The target was Microfibril-associated glycoprotein 4 from Mizuhopecten yessoensis.

Target sequence: MFIPLNFVQVFQRRIDGATDFLRGWDEYKNGFGDANHEFWLGNEKIHTLTSEDDNEMRVDMEDFETNTAYAKYQRFAIGNAEDDYRLDISGYSGNEGNSLAEHNGQPFSTHDHGNTYCAVTYSGAWWYDNCHSSNLNGLYLFGSSPQYAKGIIWGTWKAYYYSLKSTKMMIRRLAIP

Starting minibinder sequence: MKEEIRRLIELFKTGKATDATLIAMAEIQDAFFDDDDDDDDDDDEEEEELADELNAAYIRYRFGI

The predicted pose of the binder on its target:
Amino acid sequence: MFIPLNFVQVFQRRIDGATDFLRGWDEYKNGFGDANHEFWLGNEKIHTLTSEDDNEMRVDMEDFETNTAYAKYQRFAIGNAEDDYRLDISGYSGNEGNSLAEHNGQPFSTHDHGNTYCAVTYSGAWWYDNCHSSNLNGLYLFGSSPQYAKGIIWGTWKAYYYSLKSTKMMIRRLAIP
Amino acid sequence: MKEEIRRLIELFKTGKATDATLIAMAEIQDAFFDDDDDDDDDDDEEEEELADELNAAYIRYRFGI
């Protein structure tokens, strides 16, 4: 008997800044942090999960004033390591704008691999273009900050001088009818 | 709901998870994934924390940490 299952998998969480997210390529590839707290699952695992079947993605966000925002995508996948885990994302819906639109089709970069200029300049690791409208792996800057675009950024919501309080990125595998 | 989540966490942690465990987890997770608003007093924070703990236990089960 076969029962199609829709597994939800959280692959990124920010809560309180206790975990350092300014990490290199190998750590972003393999994962770091604590799955019960702040963590990045690992690009290799995210690729494995999103290459087997189609997946939706959901991003939940909160600022320091108890306001929340979300973004959903009907399709999310990343390429393999040889393609630098390139982002394939589409089908946006949400309430505070699509800050991943420019990142579609971009490779993942860290301070020591890929678009190192963007990763070093904005203190994060992401699918940087030139450079970004979102930066959820950025510095935990506790809200308003003079450090332009280096924080945990969802540009279409809080612009580039406000670092969010919490984020959760998750995927759900679509059932095969 | 909270007791069911605790039961599933224990099954993953003790290596006793079965296909039924995975199905029950998926049904719970679907409800959280499909929540498109910031439900007001929907939920106590303990239930959300348990759901996160369930996902972490599954990560360890699925990937061996």

Every structure and binding outcome here was computed, and none was measured.

## Trial 1: M25L, A26N and D52Q

In the binder's second helix, M25 rested against target F7 and A26 grazed N6; in the third, D52 formed salt bridges with target R13 and K168. With all three swapped, predicted engagement was comparable to that of the running best, the starting design, which stayed in place. The variant could not be placed reliably on the target, so its contacts offered no explanation.

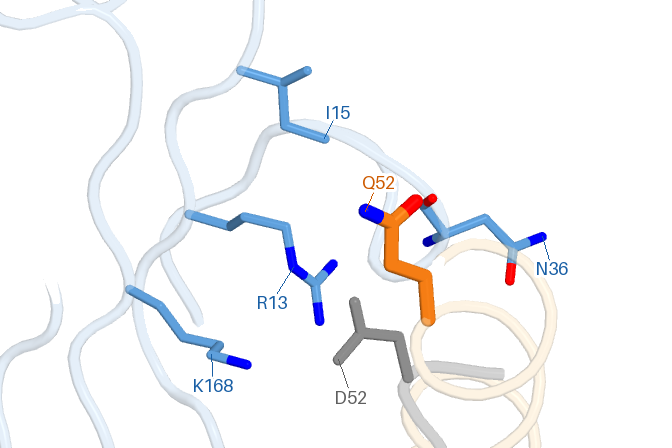
D52Q near target R13, N36 and K168, with the old side chain gray, the new one orange and target residues blue. These views use one predicted model apiece and draw its polar contacts as dashes; only those that persist from model to model count as bonds in the text.

## Trial 2: Q29I and D30V

In the second helix, binder Q29 lay against target V8 and hydrogen-bonded to its backbone, while D30 paired with target R172. Grafting both swaps onto the running best left its predicted grip about the same, and they were dropped. The pose was uncertain, but the tie suggested that neither polar contact was essential.

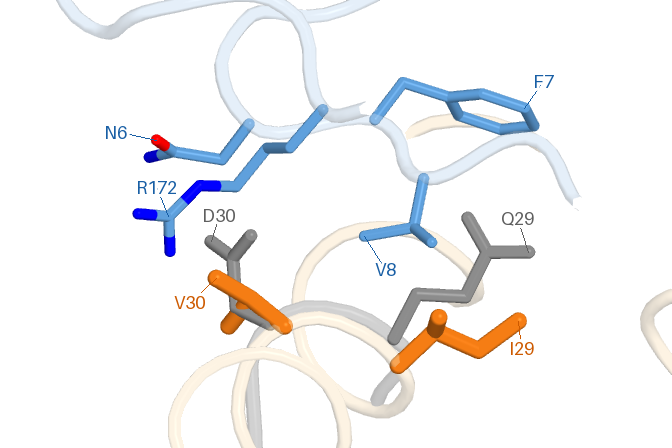
Q29I and D30V beside target F7, V8 and R172.

## Trial 3: Q29E and F63L

Binder Q29 touched target V8, and F63, in the third helix, touched target K45 and L49. This variant's predicted binding was weaker than that of the running best. No dependable pose emerged. Glutamate cannot donate a hydrogen bond as glutamine does, and leucine offers less surface than a ring, so either swap could have been responsible.

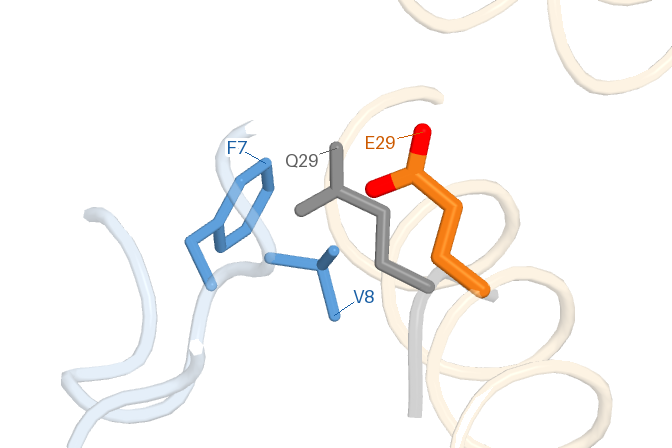
Q29E beside target F7 and V8.

## Trial 4: F33Y and F63Y

Binder F33, in the second helix, sat among target V8, E56, M57, R58, M170, I171 and R172, while F63 met K45 and L49. The two tyrosines improved predicted engagement, and the variant became the running best.

Y33 kept most of that site and added hydrogen bonds to the backbone of target M57 and R58. Y63 lay against L41 and K45. Elsewhere, binder D19, L22 and I23 gained target F2, while L22 lost F7 and D52 lost R13. Adding a hydroxyl while keeping the ring plausibly helped at 33, though neither swap was tested alone.

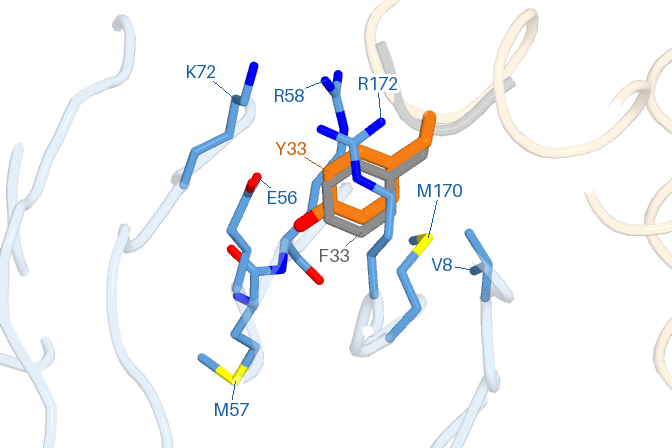
F33Y among target V8, E56, M57, R58, M170 and R172.

## Trial 5: D34G and A56I

Binder D34, ending the second helix, formed salt bridges with target K72 and R172; A56, in the third, nestled against target A35 and N36. The swaps loosened the predicted grip and were discarded. With no reliable pose, the cause stayed open: glycine removed a charge and may have frayed the helix, while isoleucine may have crowded the target loop.

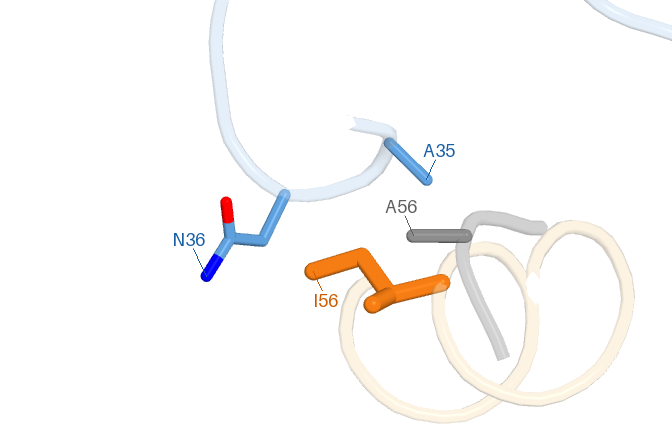
A56I facing target A35 and N36.

## Trial 6: D35A and R62F

The backbone of binder D35, in the long acidic loop, hydrogen-bonded to target R58, and R62, in the third helix, touched target M1. Predicted binding fell below that of the running best. The model settled on no clear pose, and since alanine could in principle keep a backbone bond, the contacts did not explain the loss.

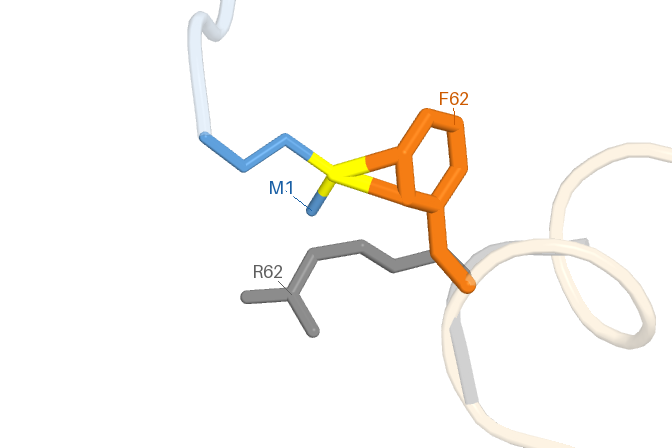
R62F next to target M1.

## Trial 7: A26V and D52L

Binder A26 now rested against target P4 and F7, and D52 paired with target K168. Predicted engagement after these swaps was comparable, so the running best was retained.

V26 also reached target N6, and L52 lay along R13 and K168, whose long side chains can offer nonpolar surface. Small gains appeared at target M1 and Q9, but binder L22 lost F2 and Y33 lost its added hydrogen bonds. Gains and losses may have cancelled.

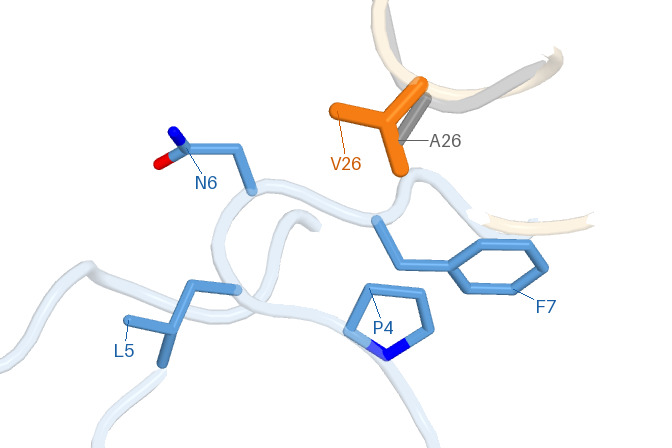
A26V beside target P4, N6 and F7.

## Trial 8: Q29E, D52E and I59K

Binder Q29 bonded to the backbone of target V8, D52 paired with K168, and I59, in the third helix, touched target A35 and F39. Grafting the three swaps loosened the predicted grip severely, and no trustworthy pose remained. Lysine brought a charge to a nonpolar patch, a plausible cause, although Q29E had now appeared in two weaker variants.

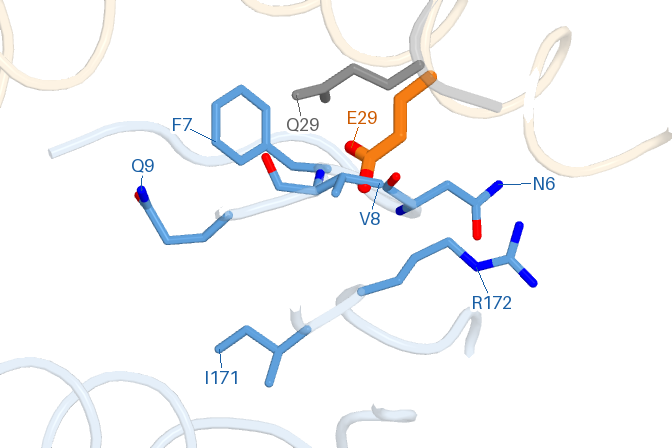
Q29E near target F7, V8 and R172, with the variant laid onto the earlier design's pose.

## Trial 9: A26V and Y63S

Binder A26 contacted target P4 and F7, while Y63 covered target L41 and K45. This variant was predicted to bind far more weakly than the running best, and its placement was uncertain. Because A26V had been tolerated in trial 7, suspicion fell on Y63S, which kept a hydroxyl but removed the ring.

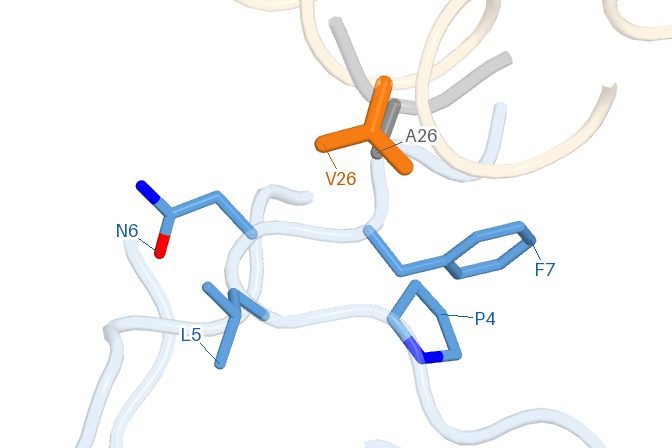
A26V near target P4, N6 and F7.

## Trial 10: Y33L, I59L and R62L

Binder Y33 occupied the site around target R58 and M170, I59 touched A35 and F39, and R62 touched M1. The three leucines sharply reduced predicted engagement, leaving no credible pose. Y33L seemed the likeliest cause, since leucine supplies neither a broad, flat face nor a hydrogen-bonding tip, but it was not isolated.

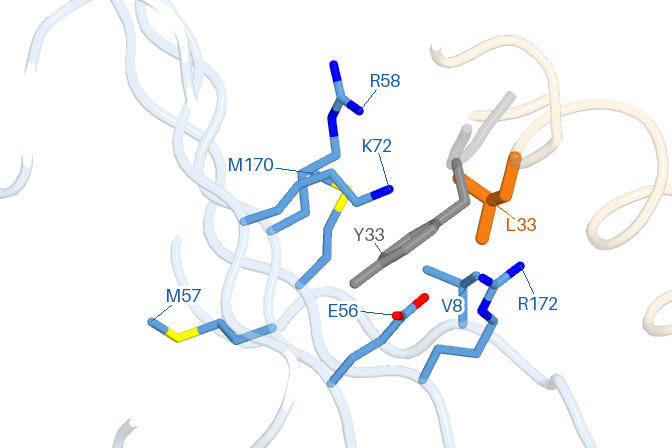
Y33L among target V8, E56, R58, M170 and R172.

## Trial 11: A26L and D52P

Binder A26 sat against target P4 and F7, and D52 paired with target K168. Grafting these swaps greatly loosened the predicted grip, and the complex could not be modelled with confidence. Proline may have disrupted the third helix, or leucine may have been too long for the space at 26.

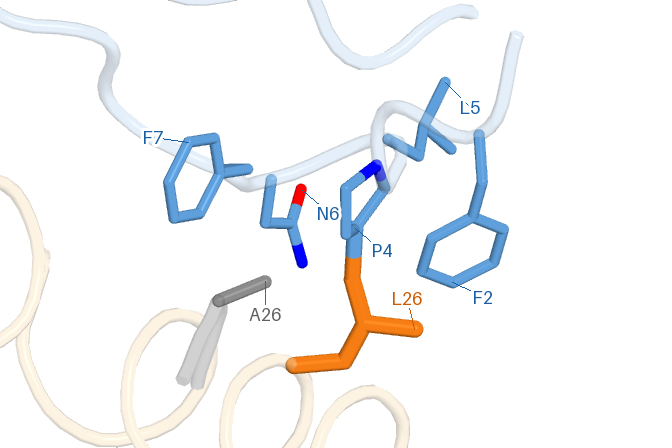
A26L near target F2, P4, N6 and F7.

## Trial 12: A17P and D30S

Binder A17, in the loop before the second helix, had no lasting target contact; D30 formed a salt bridge with target R172. Predicted binding was stronger, and this variant became the running best.

S30 hydrogen-bonded to R172 through both backbone and side chain, while P17 stayed off the target. Binder Y61 gained target M1 and I65 gained L41, although Q29 lost its bond to V8 and D34 its bridge to K72. Serine may have fitted R172 more closely, or proline may have stiffened the loop.

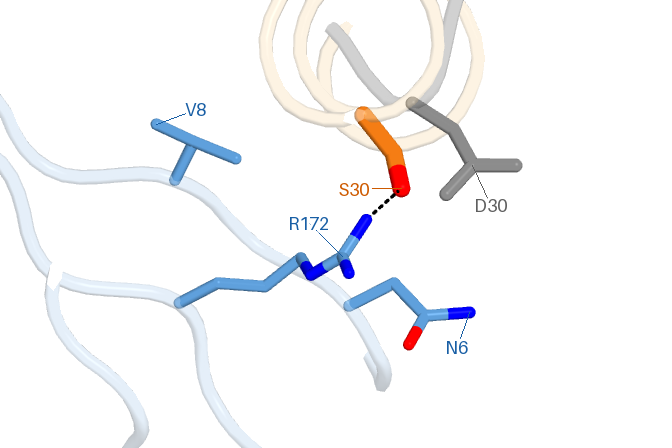
D30S beside target V8 and R172.

## Trial 13: A56F and R60H

In the third helix, binder A56 touched target A35 and N36, and R60 formed a salt bridge with the target's D34. The swaps reduced predicted engagement far below that of the running best.

F56 kept both neighbours and reached target R13, but H60 made no steady contact. The lost bridge may have mattered, and so may bulk at 56, where isoleucine had also accompanied a decline.

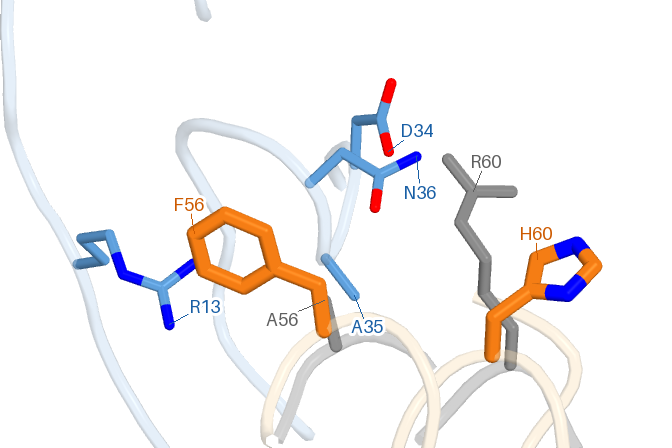
A56F and R60H near target R13, D34, A35 and N36.

## Trial 14: A26P, R60N and I65M

Binder A26 touched target P4 and F7, R60 paired with target D34, and the terminal I65 touched L41. Grafting these swaps loosened the predicted grip, so the running best stood.

P26 added target N6, and binder Q29 regained its bond to V8. M65 extended to target G31 and F32 and made a backbone hydrogen bond with A35. N60, however, lost touch with the target. The missing salt bridge, or strain from a helical proline, probably outweighed the additions.

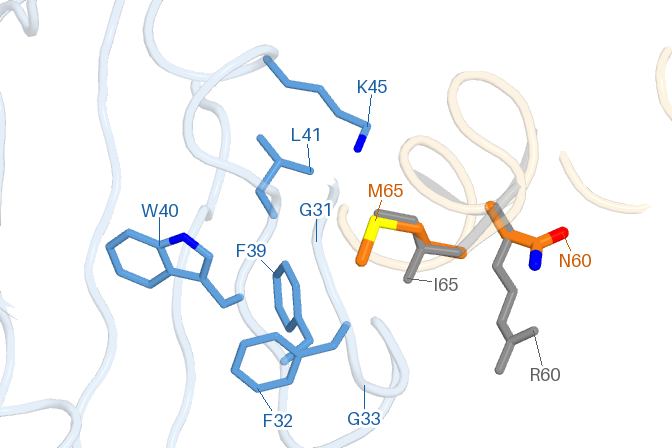
R60N and I65M near target G31, F32, F39 and L41.

## Trial 15: Q29M and E45K

Binder Q29 leaned on target V8 without its earlier hydrogen bond, and binder E45, in the third helix, had no stable target contact. This variant's predicted binding was stronger, making it the running best.

M29 also rested on V8, and binder K45 stayed clear of the target. Methionine may have suited valine better than an unpaired amide did, though isoleucine here had brought no gain in trial 2. Lysine could instead have eased repulsion within the very acidic binder.

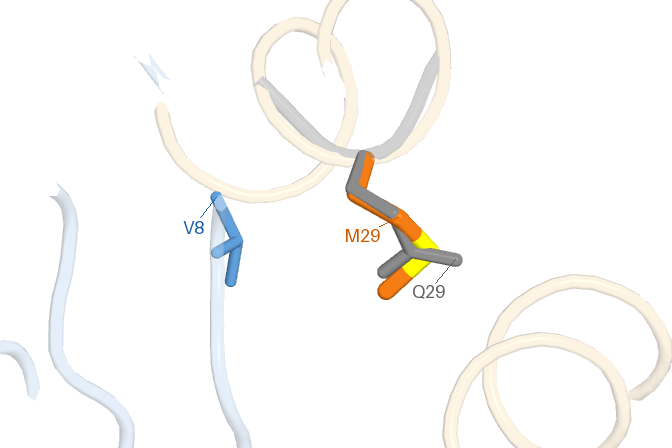
Q29M against target V8.

## Trial 16: D35N, D38P and I59L

In the acidic loop, binder D35 bonded through its backbone to target R58 and D38 brushed T68; I59 touched target Q9, A35 and F39. Predicted engagement improved, and all three swaps were carried forward.

N35 kept the backbone bond, P38 made no lasting contact, and L59 retained A35 and F39. Binder L22 regained target F7 and Y58 met Q9, while N55 lost its bond to V8. A stiffer, less acidic loop may have helped. Leucine was evidently acceptable at 59, which pointed to the other swaps in trial 10.

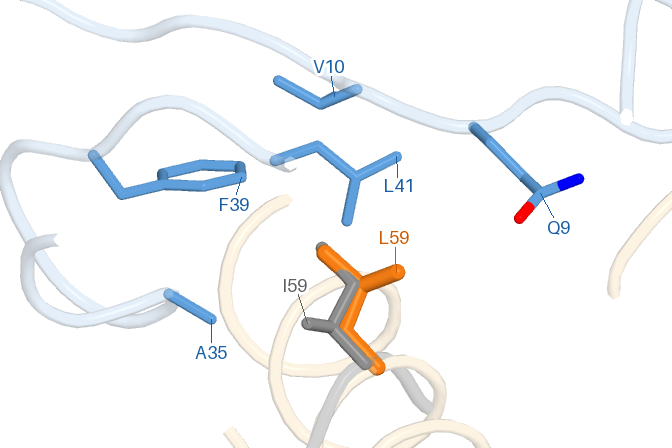
I59L near target Q9, A35, F39 and L41.

## Trial 17: L22N and D36S

Binder L22, in the second helix, lay among target M1, F2, P4 and F7. Binder D36, in the loop, bridged to target R58 and K72 and touched Y70. Grafting both swaps loosened the predicted grip, and they were rejected.

N22 kept most of its neighbours and hydrogen-bonded to the backbone of F2, and binder I23 gained P4. But S36 lost its hold, and binder N35 no longer bonded to R58. The lost charge pairs and a polar group in a greasy cluster were both plausible causes.

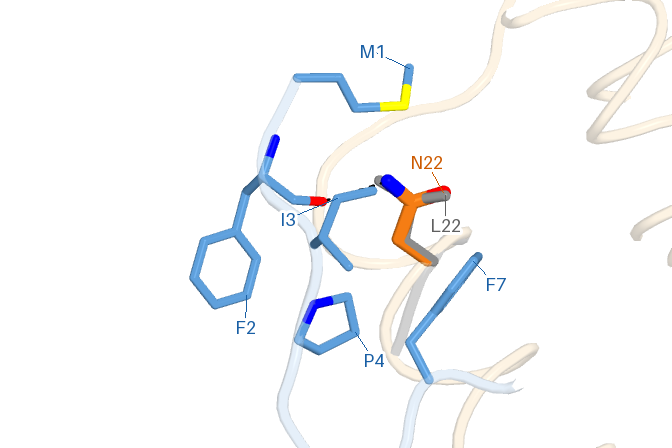
L22N among target M1, F2, P4 and F7.

## What the predictions favor

The best design overall came from trial 16 and carried A17P, Q29M, D30S, F33Y, D35N, D38P, E45K, I59L and F63Y. Its interface was modelled with confidence, and its predicted binding was far stronger than at the start.

Final sequence: MKEEIRRLIELFKTGKPTDATLIAMAEIMSAFYDNDDPDDDDDDKEEEELADELNAAYLRYRYGI

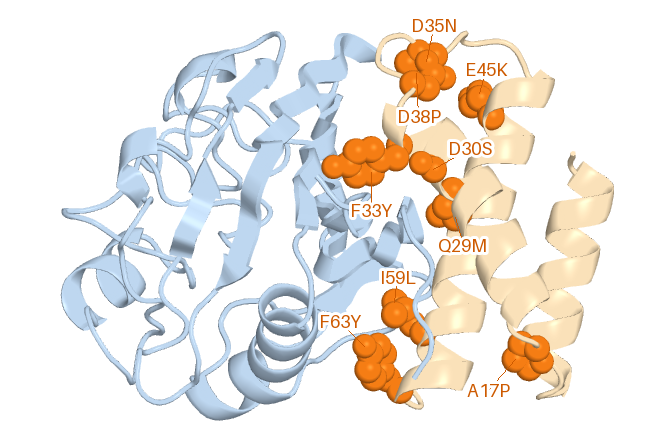
The whole final complex, with the target pale blue, the binder pale orange and side chains that differ from the start as orange spheres.

The predictions favor aromatic anchors at binder positions 33 and 63: tyrosine where it can reach the backbone of target M57 and R58, and another against L41 and K45. They favor nonpolar side chains at 22, 25 and 29 along the target's N-terminal stretch from M1 to V8, and at 59 against A35 and F39. Small residues suit 26 and 56.

Among polar contacts, they favor serine at binder 30 and aspartate at 34 for target R172, aspartate at 36 for R58 and K72, and arginine at 60 near target D34. The charge at binder 52 appeared dispensable.

Since swaps always came in groups, the cautions are inferences. The predictions argue against losing either ring, charge at 29 or 59, bulk at 56, and proline at the helical positions 26 and 52, although proline in the loops was compatible with better predicted binding.